Target, a RiboL-PSP-HEPN domain-containing protein from Bacteroidota: MNNSNAQTYLDDCRDELAKVDLIIQAFGQFNDAVPFLTKYAIIKACGTIEQCFKTIIADHSSNGQSQQVKNYIDETVRKSSMNPNYSNICSLLKKFDGSWTTAFKNAVNAHTDKAQIETSLSSLNEERNKFAHGGQPSASFVNVQDYFTHARKIIDMLDTIIV

Starting design, an 85-residue minibinder: MSERERKKYELAVRLMKEFIDEFVELFVKEVKRAREIARRKGRRFVLEIGDEWIYLNELSEEEIAEKVRNLFESELEKLERQAKR

A model of the two together, with the target as the first chain:
């Protein structure tokens, strides 16, 4: 990837999920902590994708700018909270450059794994939103790892586009 | 318990101890995010921890961190006991 910070976030998430997998293997699938560890995995995976797409946009937009512009982008992009769904990603891109939005939509539509990427991203966002309503995860931990594996490809596309 | 199984439990215990601070930090950060979303939508924010329903609008971040940490520590203690059998 061109953005080294986003690469680090993705690698840390993958490695942390692998360690959570080892914990779940030792507990057994029916242990009372497994739903809680699965909630953790959902938050980590979805939150990592959110941080990556904001970081790619913010790092590019801040590069070579005055401290005042860097502070503005820091407060309005890096520190903002938003779900990393398709609509929100497109909306943020459009605020900076409509051509980025067009390129992103084209990249998603042309991707060999389009359907799986879209479903995985939607599923991660849906599961994260359940956290706020006190529900149990409907996805297994293995589902969450799979969702992350595919949904993170959105970040690979953004990294290629935002240069 | 086989030696292989014992080593898996010992590794899980070590990993749980290694991650407990990160787990607590991540959950507190997400609670802050969810609380802000719930406030804007006029909703109460509830978290299920174990069998307990907790209205997170009513607790400080420190109180939430303590509850999450206590759950993780309780599960760690159970795992440690199993590893010693």
């Amino acid at each position: 990837m061109n953005n080294s910070n986003a690469q680090t976030y993705l690698d840390d998430c993958r490695d942390e999920l692998a360690k959570v997998d080892l914990i779940i293997q030792a507990f057994g699938q029916f242990n009372d902590a497994v739903p809680f560890l699965t909630k953790y995995a959902i938050i980590k995976a979805c939150g990592t994708i959110e941080q990556c797409f904001k970081t790619i946009i913010a790092d590019h937009s801040s590069n070579g700018q005055s401290q005042q512009v860097k502070n503005y982008i820091d407060e309005t992009v890096r520190k903002s909270s938003m779900n990393p769904n398709y609509s929100n990603i497109c909306s943020l891109l459009k605020k900076f450059d409509g051509s980025w939005t067009t390129a992103f939509k084209n990249a998603v539509n042309a991707h060999t794994d389009k359907a799986q990427i879209e479903t995985s991203l939607s599923s991660l966002n849906e599961e994260r939103n359940k956290f706020a309503h006190g529900g149990q995860p409907s996805a297994s931990f293995v589902n969450v790892q799979d969702y992350f594996t595919h949904a993170r490809k959105i970040i690979d596309m953004l990294d290629t586009i935002i240069v | 318990m086989s030696e292989r199984e014992r080593k898996k439990y010992e590794l899980a215990v070590r990993l749980m101890k290694e991650f407990i601070d990160e787990f607590v930090e991540l959950f507190v950060k997400e609670v802050k995010r969810a609380r802000e979303i719930a406030r804007r939508k006029g909703r109460r924010f509830v978290l299920e921890i174990g069998d307990e329903w907790i209205y997170l609008n009513e607790l400080s971040e420190e109180e939430i961190a303590e509850k999450v940490r206590n759950l993780f520590e309780s599960e760690l203690e159970k795992l440690e006991r199993q590893a010693k059998r």

The site is a largely helical face of the target, with a hydrophobic stretch formed by I23, F27, F36, L37, Y40, I43 and F131. The charged target residues E16, K19, K44 and R128 border it, and a loop runs from A132 to Q136. The binder lays its first helix across this face, its second helix near target F36, and a strand beside the loop. All structures here are models, and every effect on binding is predicted from them rather than measured.

## Mutant 1: L26T

L26T is predicted to be helpful. Binder L26, in the first helix, lies against target Y40, I43 and K44, whereas threonine keeps the first two and no longer reaches K44. A short, partly polar side chain may fit better beside that lysine. This mutant becomes the parent sequence.

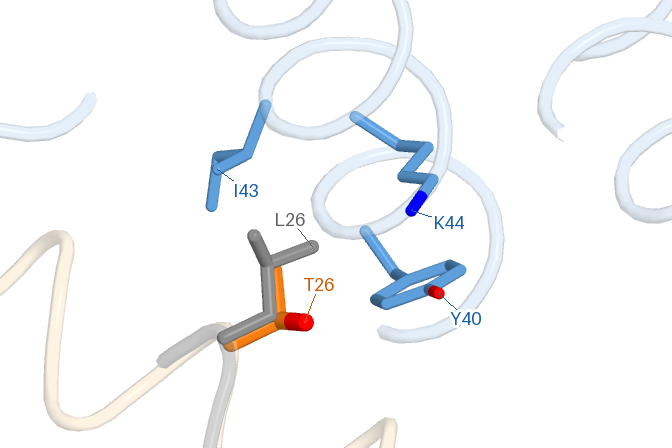
L26T near target Y40, I43 and K44, with the old side chain in gray, the new one in orange and target residues in blue. Dashes in these pictures mark polar contacts in a single prediction; a bond that most other predictions lack is treated as absent in the text.

## Mutant 2: F23L and I49F

Together, F23L and I49F score below the parent sequence. Binder F23, in the first helix, spans target V20, L37 and Y40, but leucine reaches only Y40. On the strand, binder I49 touches target F36, while phenylalanine finds no lasting partner. Both substitutions give up hydrophobic packing, so either could be responsible. Neither is kept.

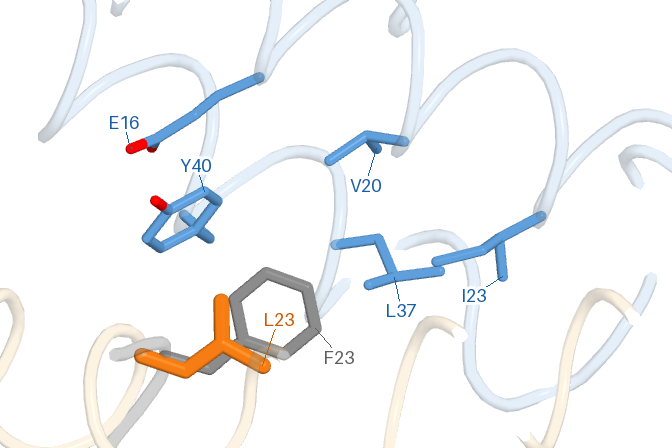
F23L with target E16, V20, I23, L37 and Y40.

## Mutant 3: L79Y

Predicted binding is reduced by L79Y. In the binder's second helix, L79 rests on target F27. Tyrosine retains that contact, extends to target N31, D32 and A33, and hydrogen-bonds to the A33 backbone. However, binder L15, F19 and F23 each lose a contact, suggesting that the larger ring shifts the binder at a cost to its first helix. Leucine stays.

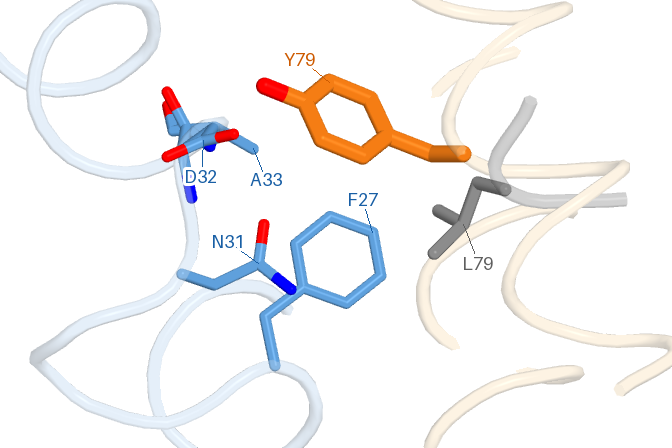
L79Y with target F27, N31, D32 and A33, the old binder superimposed on the new pose.

## Mutant 4: F23W

F23W is computed to be unfavorable and is dropped. Tryptophan keeps target L37 and Y40, trades V20 for I23 and hydrogen-bonds to target E16. Elsewhere, binder F19 leaves E16, and binder V46 loses its backbone hydrogen bond to target G134. Since the leucine-containing mutant also falls short, this spot may be sized for phenylalanine.

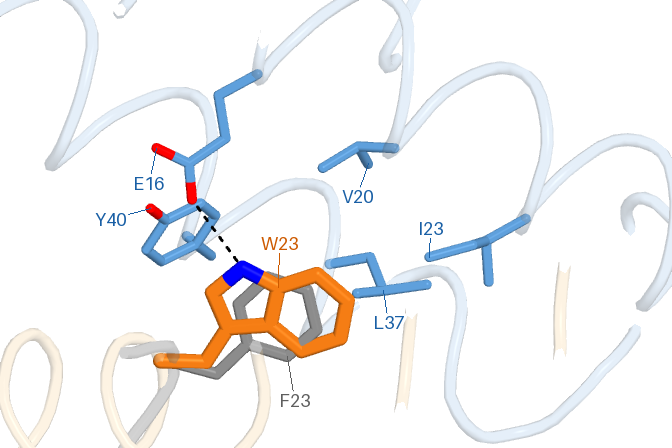
F23W with target E16, V20, I23, L37 and Y40.

## Mutant 5: L71Y

L71Y scores far above the parent sequence and is carried forward. Leucine and tyrosine at this second-helix position both contact only target F36, and an aromatic ring may pair better with that phenylalanine. The contacts do not explain the size of the gain, especially as binder F45, V46 and W53 lose interactions with target F131 or G134.

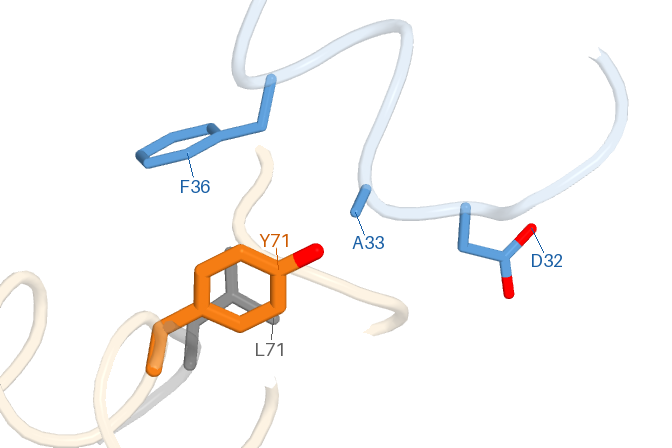
L71Y with target D32, A33 and F36.

## Mutant 6: A12M and F27Y

The combination of A12M and F27Y, both in the first helix, is predicted to be very harmful. Binder A12 only grazes target I23 and A26, while methionine presses against both and against target F27. Binder F27 sits among target F36, K39, Y40, I43 and F131; tyrosine loses K39 and hydrogen-bonds to the F36 backbone. Burying a hydroxyl could be costly, as could crowding at position 12, and this mutant cannot separate the two. Both are discarded.

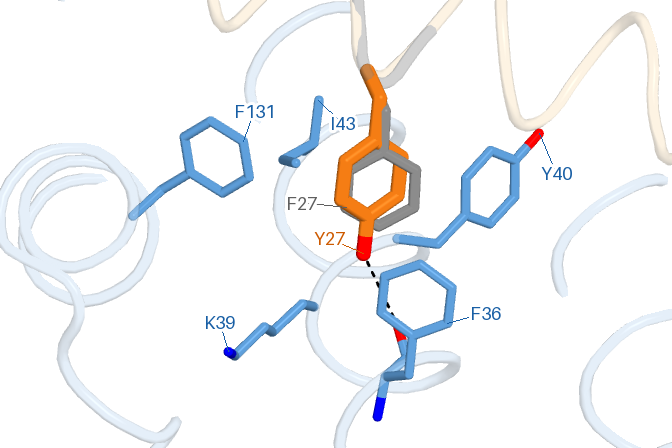
F27Y with target F36, K39, Y40, I43 and F131.

## Mutant 7: F19R and K41L

With F19R and K41L, predicted binding is improved. Binder F19 lies against target E16 and K19. Arginine forms a salt bridge with E16 and still packs along K19, despite their like charges. Binder position 41, in the same first helix, has no stable target contact as lysine or leucine. Binder V46 also gains backbone hydrogen bonds to target A132 and G134. The salt bridge is a plausible contributor, but neither substitution is tested alone. Both enter the parent sequence.

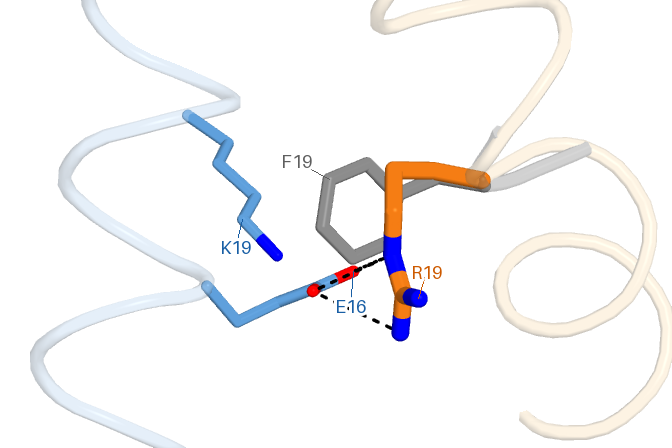
F19R with target E16 and K19.

## Mutant 8: Y71W and L79M

Y71W paired with L79M scores far below the parent sequence, which is retained. Tryptophan spreads from target F36 onto D32 and A33, and methionine keeps target F27 while exchanging A26 for N31. As with L79Y, the second helix reaches toward target N31 and D32 while binder L15 and F23 lose contacts. Extra bulk here may unsettle the first helix, though either substitution could be the cause.

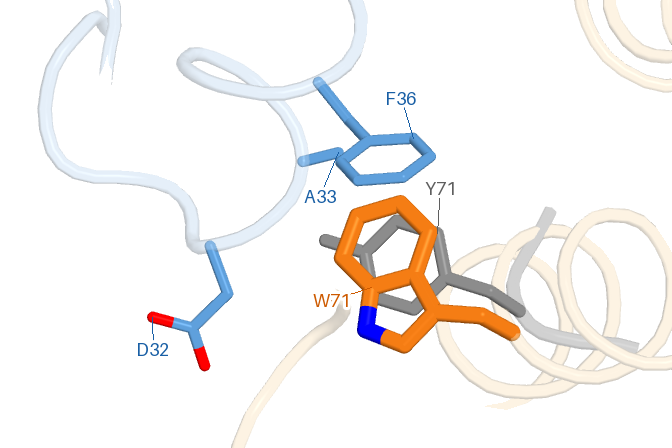
Y71W with target D32, A33 and F36.

## Mutant 9: E30Q

E30Q leaves predicted binding essentially unchanged. Glutamine lies against the same target residues as glutamate: I43, R128 and F131. The negative charge at this first-helix position therefore seems dispensable, even beside an arginine. With no clear gain, the parent sequence keeps E30.

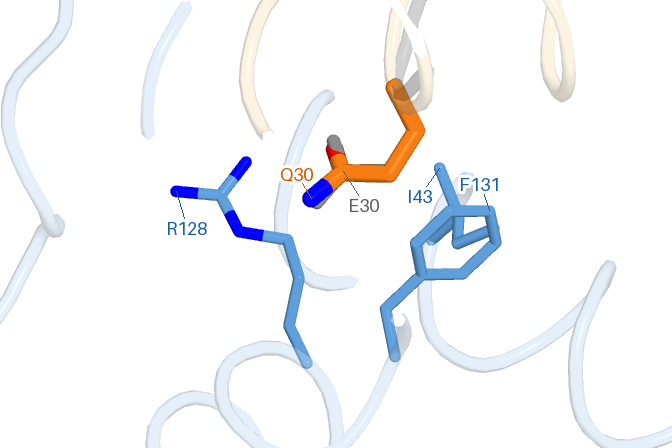
E30Q with target I43, R128 and F131.

## Mutant 10: E22D

E22D is predicted to be harmless, but offers no advantage and is not adopted. Binder E22 makes a salt bridge with target K44, which the shorter aspartate gives up, merely brushing target Y40. That ion pair apparently contributes little, as is common for those exposed to water.

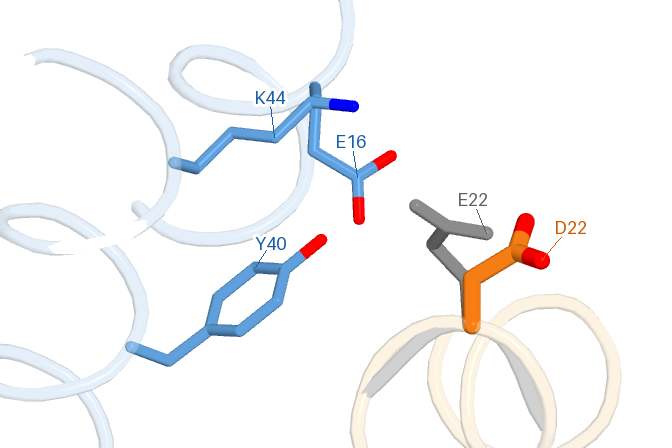
E22D with target E16, Y40 and K44.

## Mutant 11: L47V

The strand substitution L47V is computed to be unfavorable. Binder L47 bridges target F36 and F131, whereas valine, one carbon smaller, touches only F131. Leucine's reach is probably needed to fill the space between the two rings, and it remains in place.

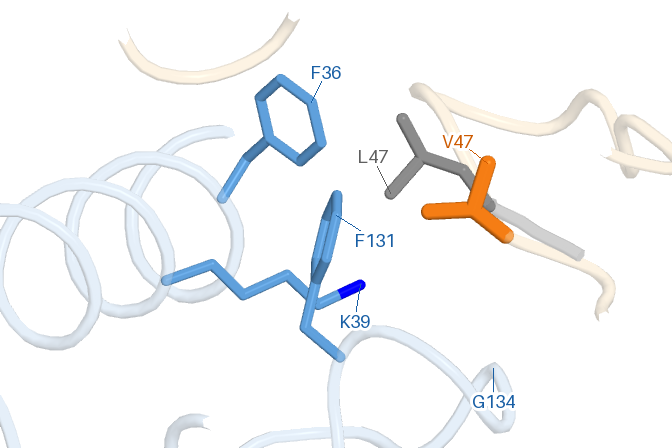
L47V with target F36, K39, F131 and G134.

## Mutant 12: E30V

Predicted binding is sharply reduced by E30V, so it is set aside. Valine keeps target I43 but loses R128 and F131, and the backbone bond from binder V46 to target G134 disappears. Given that glutamine is tolerated, length seems to matter more than charge. Valine's branching may also strain the helix, although threonine is accepted at position 26.

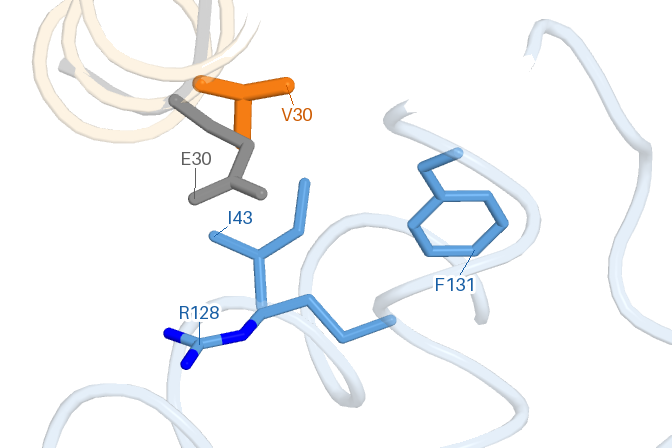
E30V with target I43, R128 and F131.

## Mutant 13: R33L and K78E

R33L with K78E is predicted to be strongly harmful. Binder R33, in the first helix, sits near the like-charged target R128; leucine removes that pairing but makes only glancing contact with target S81 and R128. Binder position 78, in the second helix, has no consistent target partner before or after. Binder V46 loses its bond to target A132, yet binder E30 gains a salt bridge to R128, so the contacts leave the large drop unexplained. Neither substitution is retained.

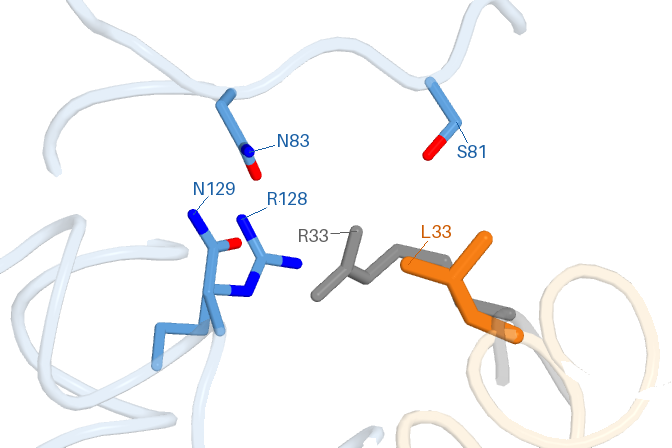
R33L with target S81, N83, R128 and N129.

## Mutant 14: L11R and E48K

The L11R and E48K mutant scores below the parent sequence and goes no further. Arginine, like leucine, rests on target L22 from the first helix. On the strand, binder E48 hydrogen-bonds to target Q136 and the G135 backbone, while lysine loses both bonds and only skims target F36, K39 and Q136. Weaker attachment to the loop is a likely factor, but L11R may share the cost.

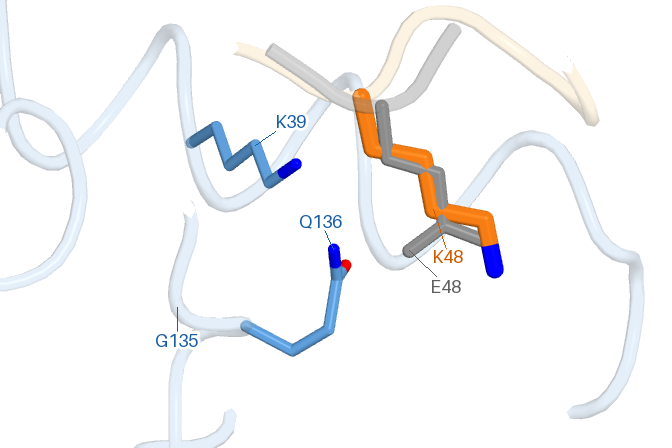
E48K with target K39, G135 and Q136.

## Mutant 15: T26Y

T26Y is computed to be unfavorable. Tyrosine keeps target Y40 and I43 and adds packing and a hydrogen bond to K44. Meanwhile, binder M16 loses target F27, and binder V46 loses its bond to A132. Both leucine and tyrosine reach K44 and fare worse than threonine, suggesting that a compact residue seats the helix better. T26 stays.

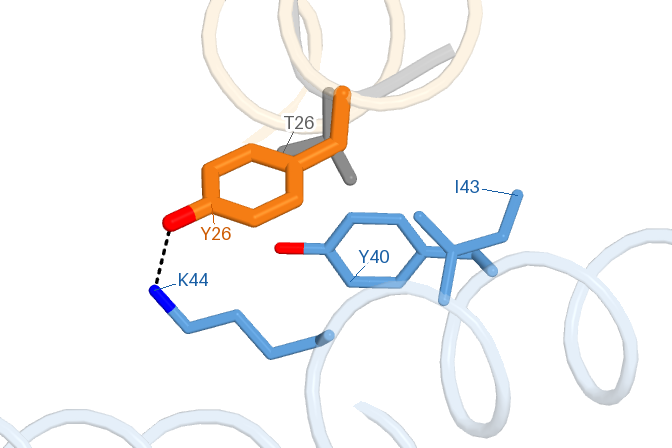
T26Y with target Y40, I43 and K44.

## Mutant 16: K8M and E22D

For K8M combined with E22D, predicted binding is about the same. Methionine touches target A26 just as binder K8 does, near the start of the first helix, and aspartate again forfeits the salt bridge to target K44. As E22D is neutral alone, the charge at position 8 probably matters little. The parent sequence is left as it is.

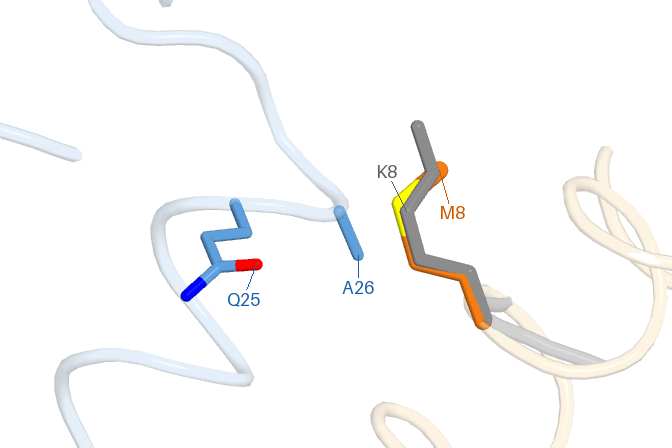
K8M with target Q25 and A26.

## Mutant 17: M16R

M16R scores far below the parent sequence and is rejected. Binder M16 packs against target I23 and F27, and forcing a charge onto this hydrophobic patch would be expected to cost binding. That remains an inference, because the mutant's modelled placement is too uncertain to assign contacts.

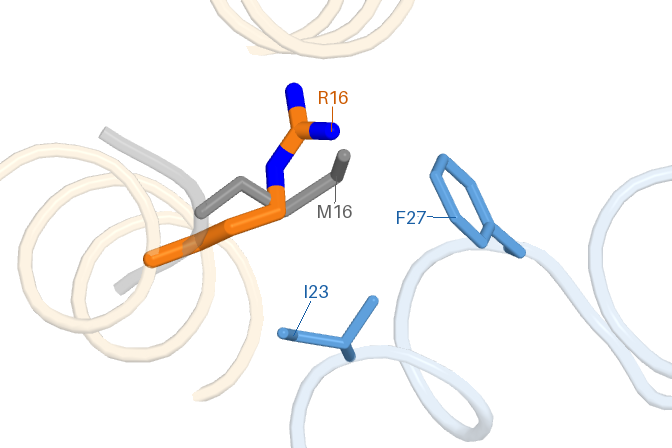
M16R with target I23 and F27.

## Mutant 18: L11Y

L11Y is predicted to be harmful and is not kept. Tyrosine contacts target L22, as leucine does. Binder K8 and V31 lose target A26 and F131, respectively, while a few contacts form elsewhere, giving no clear explanation. The arginine-containing mutant also scores lower, so this position may prefer a moderate aliphatic side chain.

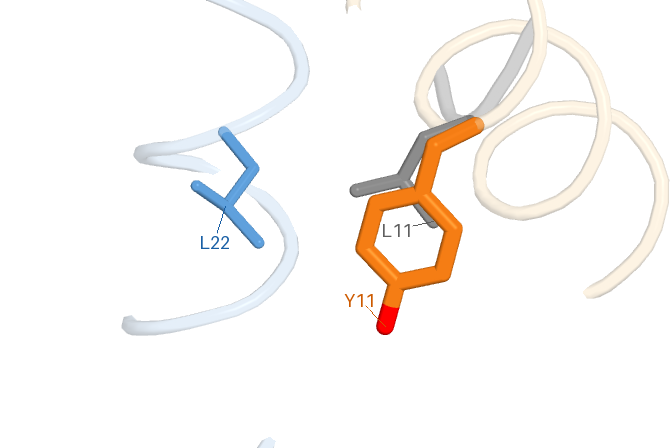
L11Y with target L22.

## The resulting design

The best design is mutant 7, which carries F19R, L26T, K41L and L71Y. Its predicted binding is far better than that of the starting design, and its interface is modelled with confidence.

Final sequence: MSERERKKYELAVRLMKERIDEFVETFVKEVKRAREIARRLGRRFVLEIGDEWIYLNELSEEEIAEKVRNYFESELEKLERQAKR

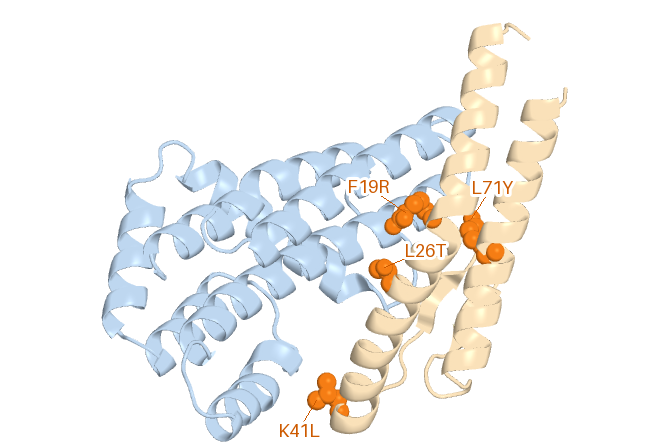
The final complex, with the target in pale blue, the binder in pale orange and side chains that differ from the start as orange spheres.

## What the target wants

The predictions favor a closely fitted hydrophobic core. On the binder, that means methionine at 16 against target I23 and F27, phenylalanine at 23 against target L37 and Y40, leucine at 47 between target F36 and F131, and tyrosine at 71 against F36. Binder F27 is central in the models, though it is changed only as part of a pair. Leucine is preferred at 11 and 79.

Around this core, the predictions favor compact threonine at binder position 26 and a long side chain, glutamate or glutamine, at 30. Paired substitutions give more tentative support to arginine at 19 facing target E16, glutamate at 48 bonding to the target loop, and keeping R33 and K78. The charge at binder position 8 and the salt bridge from 22 appear optional.

The models argue against placing a charge at binder position 16, shortening 30 or 47, and putting larger rings at 11, 23, 26 or 79. Several bulky substitutions add a hydrogen bond yet reduce predicted binding, so a new contact is best judged alongside what the rest of the interface loses.